The target is a YhcH/YjgK/YiaL family protein from Prevotellaceae.

Target sequence: MIIADLESCRRYYALHEQMEELFRYIRNRDFSCQAPGRITLLENKLFINLDEVELKSKEEQYLEFHQRYIDVQIPLLKEEVMGWSPINLLGNPDIAYDSEKDCGFYKRSGHEYFKVKPGQFTIFFPEEAHAPIIGEGRQKKLVAKIKV

Starting binder sequence: QSADRRLSPLDQVNIILQMAQYMDIHHLAEYIEELVQSLEEAGVDSRPARRVKALLEEFHRVAGDEEQARAVMRRIRRALQRLRRELKRLAAAQ

Predicted starting complex, target first:
């Protein structure tokens, strides 16, 4: 798991061949007035969802995981809490991994919780589960997916 | 799909709203179908539950038109927030 400032994003380009394209796209645009939607940068390999969501209590969020995509998350309006766990500490999921939808879930508390602010990003790899959108009120955020 | 333990309708709503940030709307609809079935089996027949069911039926009617399907899904997501609040009140009263 990575949490970092967008200004430092070049440090992380070597993690995947699509990382530079993602961050160059994000840093060259102002999403504050853009309507929610999906942006496909490379078919089946790199896409971004811009979404507006209601933040929820920690107890209402599940640890989710994905096997085919890396998650890059960027809150735009306010601080968001995100939970984290390495999957090897969680045992069997409460919702089994669905290979068509690339997701599975644990109804568990995370091992760690982090505050992520506008101007920061997180990266979650397939070996990790995360619980996003914790807090109060409305959030606008990017969720980018990078094919592993 | 189901583990040894069945998820409550409230759990299902929370998971659907969590996945909505990134999931394809047609895949998300499949989870909403499971929720509607769970609501019926649980005997939940409230205005928010009926609205979710009615909007899911509309989603299926317009599924071939991606713009309309996305618009209906946004309405489903708002209805799910209302249903979530109701299910929380019901759980707290138990």

Every structure and outcome below is a computational prediction, with nothing measured in the laboratory.

## Mutant 1: Q18F

Q18F, in binder helix 1, is predicted to impair binding severely. The original glutamine hydrogen-bonds to target Q61, E64 and the backbone of Y62, and rests against Y62 and P132. The mutant cannot be placed reliably on the target, plausibly because phenylalanine is bulkier and can make none of these hydrogen bonds. The starting binder remains the working design.

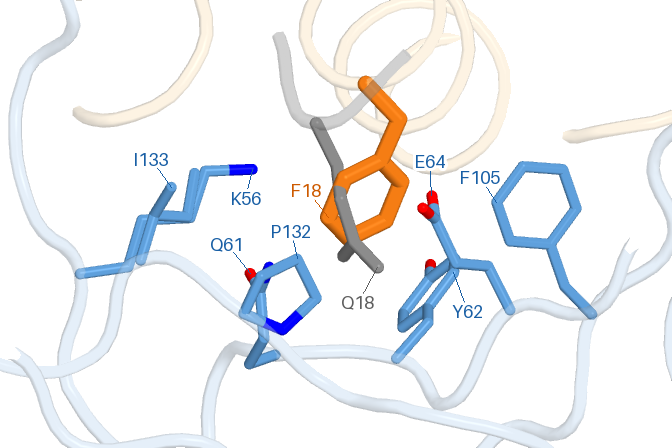
Q18F, with the old side chain in gray, the new one in orange and target residues, including Q61, Y62, E64 and P132, in blue. Dashes in these pictures mark polar contacts in a single prediction; the discussion ignores those that don't recur across predictions.

## Mutant 2: M19F

With M19F in helix 1, the modelled interface deteriorates sharply. Methionine lies against target F105, whereas phenylalanine reaches both F105 and C103. The added contact brings no benefit, which suggests that a large, rigid ring fits poorly in this space. The mutation is dropped.

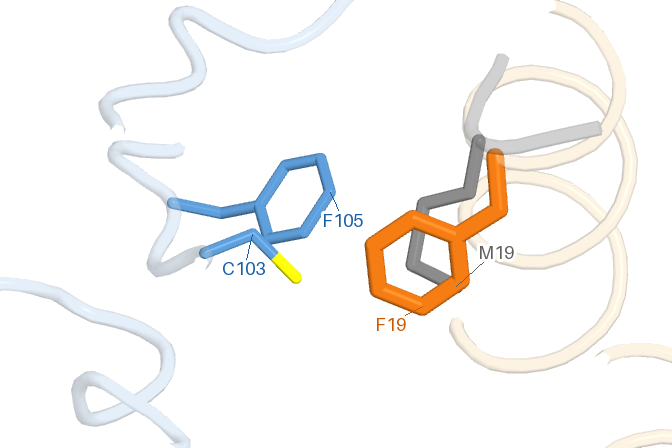
M19F beside target C103 and F105.

## Mutant 3: A20R

A20R, also in helix 1, is predicted to impair binding greatly. Alanine only grazes target D51. Arginine could in principle pair with that carboxylate, but the mutant has no dependable bound arrangement to inspect. Crowding by the much longer side chain is one possible cause. The working design keeps A20.

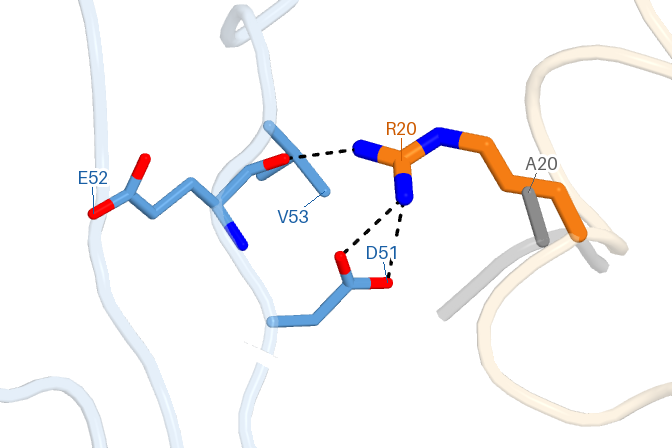
A20R with target D51, E52 and V53.

## Mutant 4: R77D

The helix 4 mutation R77D makes the modelled interface deteriorate. Arginine forms a salt bridge with D51 on a target strand, while aspartate finds no lasting partner. Loss of this charge pair is the likely explanation, and R77 is retained.

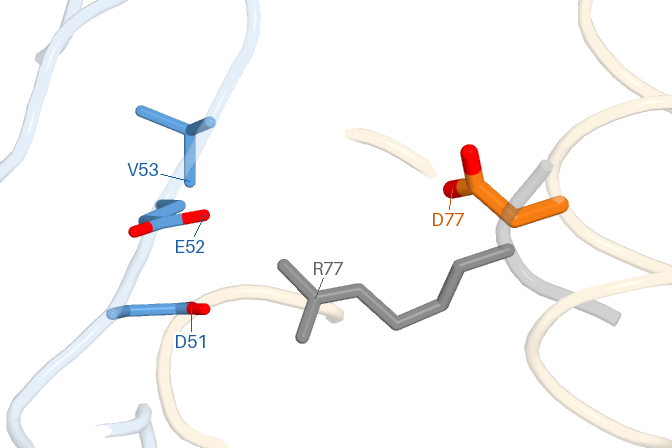
R77D and target residues D51, E52 and V53.

## Mutant 5: H27P

H27P, in helix 2, leaves predicted binding about the same. Proline sits against target K101 as histidine does, and binder Y31 gains a hydrogen bond to target D98. Although proline often disrupts helices, it appears tolerated here. The mutation is not carried forward.

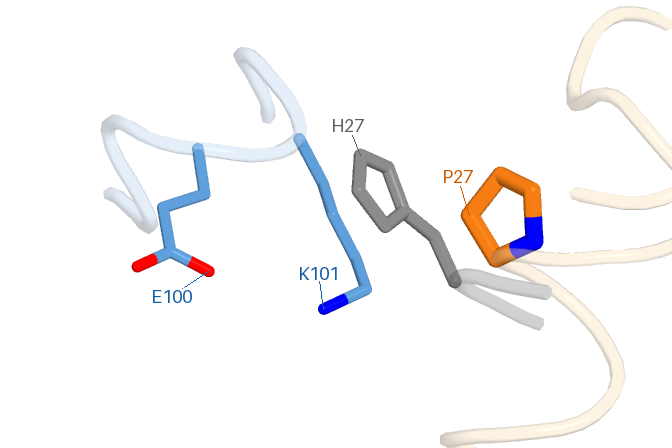
H27P near target E100 and K101.

## Mutant 6: Q18V

When helix 1 carries Q18V, the modelled interface deteriorates. Valine trades the glutamine's hydrogen bonds to target Q61, Y62 and E64 for nonpolar contact with F105. Binder D11 and I15 also lose their packing against target Y62, and binder M19 moves from target F105 to K101. Binder N14 gains a hydrogen bond to target Y62, but binder R84 approaches the similarly charged target K56.

Together with Q18F, this suggests that hydrophobic side chains, large or small, cannot replace the polar network. The working design keeps Q18.

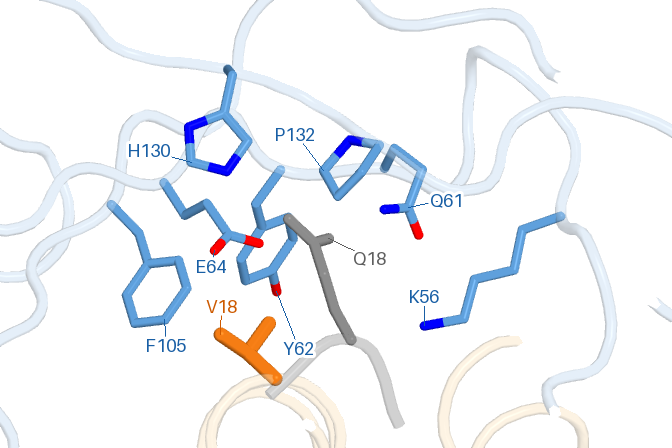
Q18V among target residues including Q61, Y62, E64 and F105.

## Mutant 7: Y22R

Y22R, in the loop after helix 1, has little net effect on predicted binding. Tyrosine hydrogen-bonds to target E64 and lies against E64, H66 and K145, while its backbone bonds to target R38 and N49. Arginine instead forms salt bridges with target D51 and E64 and touches N49 and V143.

The binder shifts, and among other changes its Q21 leaves target I133 and K141 for D51. The new charge pairs may roughly offset the losses. Y22 stays.

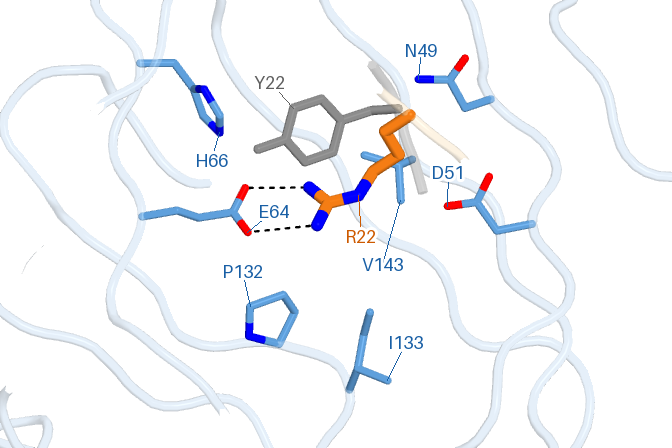
Y22R with target residues including N49, D51, E64, H66 and V143.

## Mutant 8: A3P

The modelled interface is essentially unchanged by A3P, in the binder's N-terminal loop. Alanine just brushes target P93 and D94, and proline makes no persistent contact, so this position seems to contribute little. The mutation is set aside.

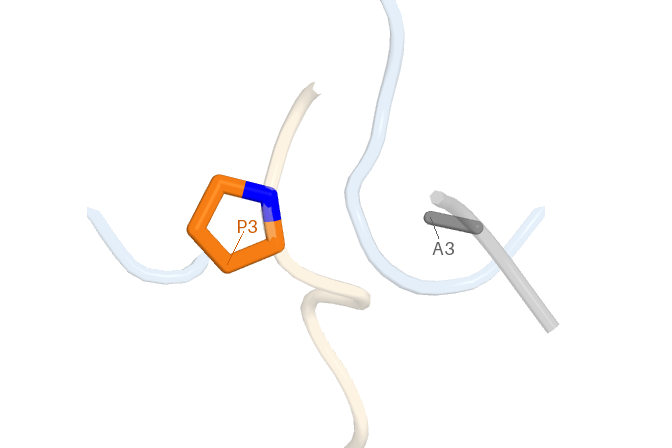
A3P, with the old binder laid onto the new pose and no target residue close enough to be drawn.

## Mutant 9: L7M

L7M, in the loop before helix 1, is predicted to be roughly neutral for binding. Leucine and methionine both rest against target I95, and their similar size and hydrophobicity probably make them interchangeable here. The working design retains L7.

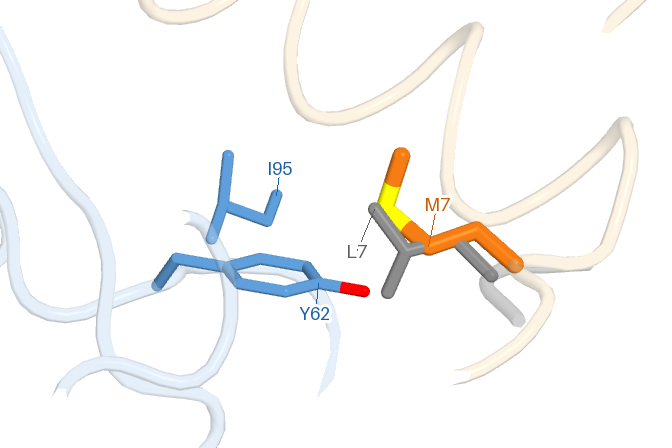
L7M beside target Y62 and I95.

## Mutant 10: R77L

R77L, in helix 4, is predicted to impair binding. The salt bridge to target D51 disappears, and leucine holds no stable contact in its place. A new contact between binder N14 and target E60 does not compensate. Since neutral and acidic replacements both fare worse, the positive charge appears to be what matters, and R77 again stays.

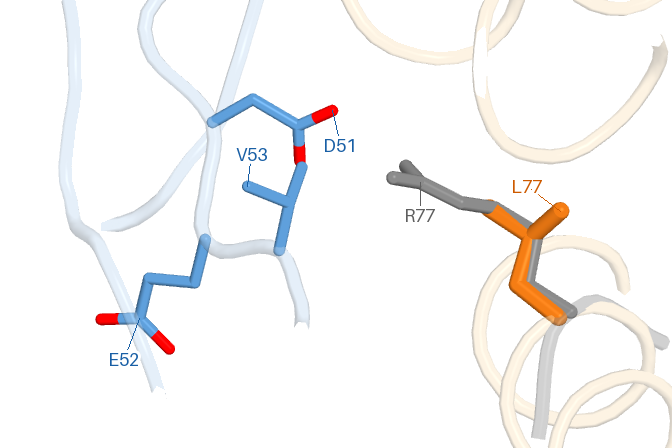
R77L alongside target D51, E52 and V53.

## Mutant 11: Q81N

With Q81N in helix 4, the modelled interface improves. Glutamine hardly meets target E54, whereas asparagine settles against it, and binder R85 gains a salt bridge to the same glutamate. Shortening the amide side chain may let this arginine, one helical turn away, reach the carboxylate. This mutant becomes the working design.

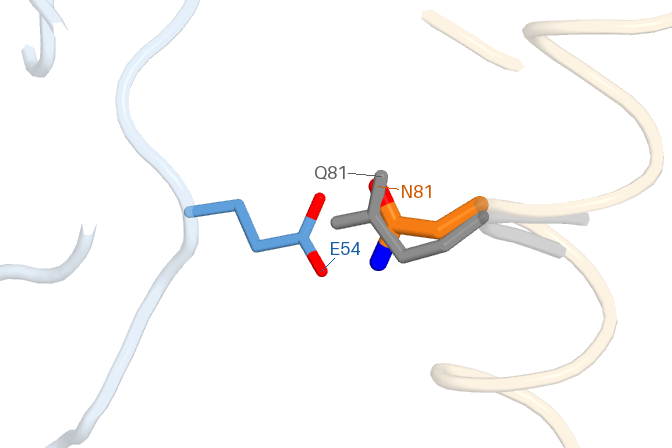
Q81N next to target E54.

## Mutant 12: M23W

M23W, in the loop between helices 1 and 2, causes the modelled interface to deteriorate markedly. Methionine contacts target K101, and tryptophan extends this to C103 and F105. Binder M19, Q21 and Y22 also pick up contacts with target C103, D51 and D71, respectively.

However, binder Q18 loses target P132, and binder Q21 loses both target I133 and its hydrogen bond to K141. The bulky indole may displace its neighbours from more favorable positions. The mutation is dropped.

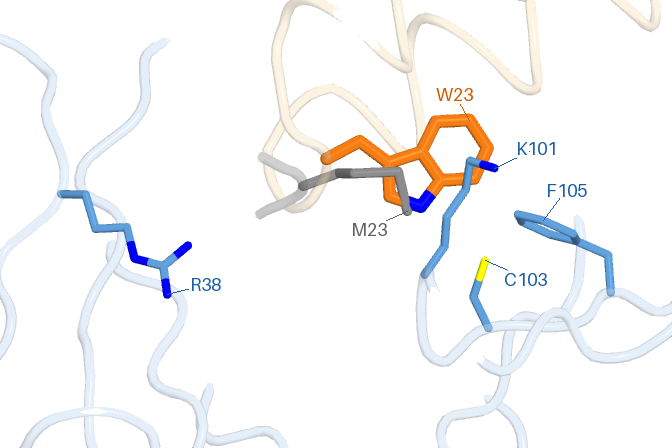
M23W with target R38, K101, C103 and F105.

## Mutant 13: D4F

D4F, in the N-terminal loop, is predicted to improve binding. Aspartate has no consistent partner on the target, while phenylalanine lightly touches target I95, and binder I15 gives up its own contact with that residue. A nonpolar ring may suit the isoleucine better than a charge does, but such slight contact does not fully explain the gain. D4F joins Q81N in the working design.

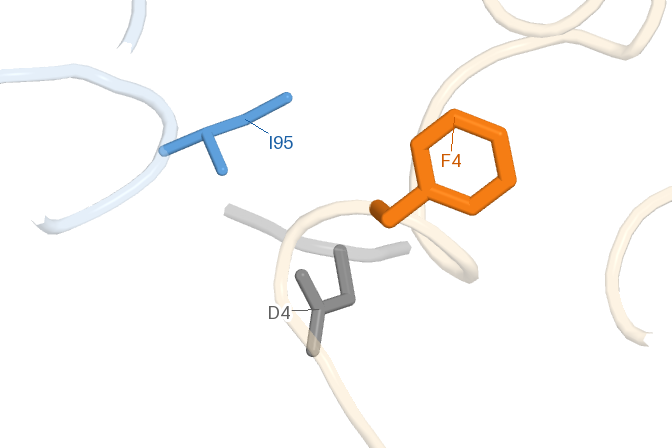
D4F near target I95, with the old binder laid onto the new pose.

## Mutant 14: M19A

When helix 1 carries M19A, the modelled interface improves. Methionine lies against target F105, which alanine scarcely reaches, so added contact cannot account for the result. Considered alongside M19F, it suggests a tight space where a small side chain lets the surrounding residues seat more easily. M19A is carried forward.

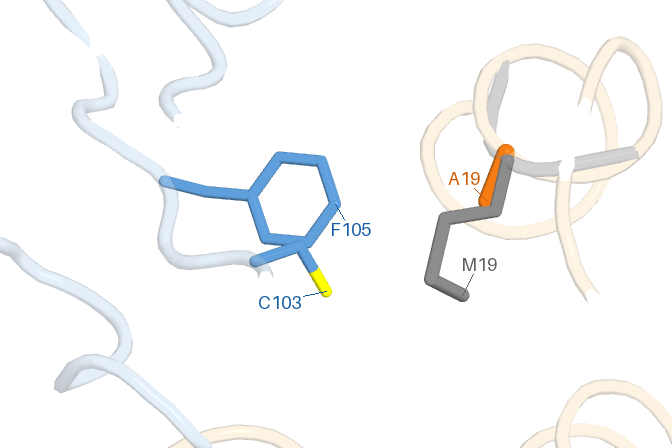
M19A beside target C103 and F105.

## Mutant 15: Y22N

Y22N, in the loop after helix 1, leaves the modelled interface about as good as before. Asparagine keeps the hydrogen bond to target E64 but lacks the tyrosine's packing against E64, H66 and K145. Binder Q21 and M23 gain contacts with target I133 and C103, respectively, and binder H27 hydrogen-bonds to the backbone of target E100.

Tyrosine, arginine and asparagine all engage target E64, so that polar link may matter more than the ring. The working design keeps Y22.

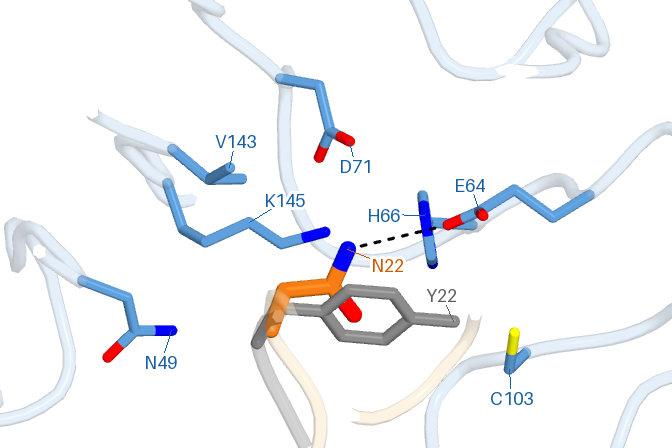
Y22N among target residues including E64, H66, C103 and K145.

## The resulting design

The best design combines D4F, M19A and Q81N, and its modelled interface is confidently predicted and greatly improved over that of the starting binder.

Final binder sequence: QSAFRRLSPLDQVNIILQAAQYMDIHHLAEYIEELVQSLEEAGVDSRPARRVKALLEEFHRVAGDEEQARAVMRRIRRALNRLRRELKRLAAAQ

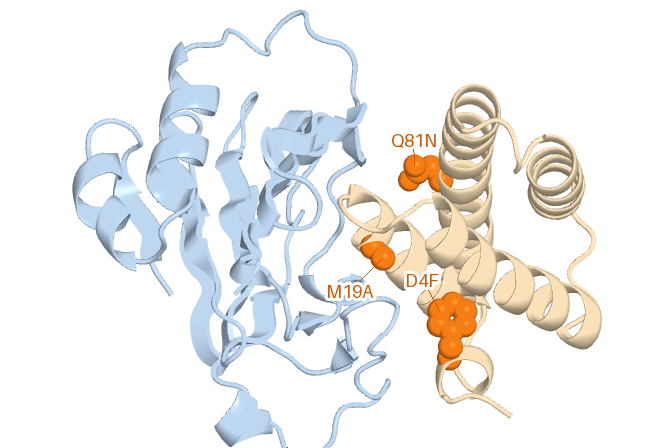
The whole final complex, with the target in pale blue, the binder in pale orange and the side chains that differ from the start as orange spheres.

## What this target wants from a binder

The predictions favor a polar anchor in helix 1, with binder Q18 hydrogen-bonding to target Q61, Y62 and E64. Around it, binder D11 pairs with target K107, binder N14 bonds to target K56, and binder I15 covers target Y62 and F105, although these positions are untested. Alanine is preferred at binder positions 19 and 20, while position 22 accepts varied side chains that keep a polar link to target E64.

Along helix 4, the models favor positive charges facing the target's acidic residues. Binder R77, paired with target D51, has the most direct support. Binder R84, R85 and K88 share salt bridges to target E54 and E60, and asparagine is preferred to glutamine at binder position 81. Near the binder's N-terminus, hydrophobic side chains at positions 4 and 7 suit target I95.

The predictions argue against hydrophobic replacements for binder Q18, loss of the positive charge at position 77, and added bulk at positions 19, 20 and 23, even where the larger side chain touches more of the target.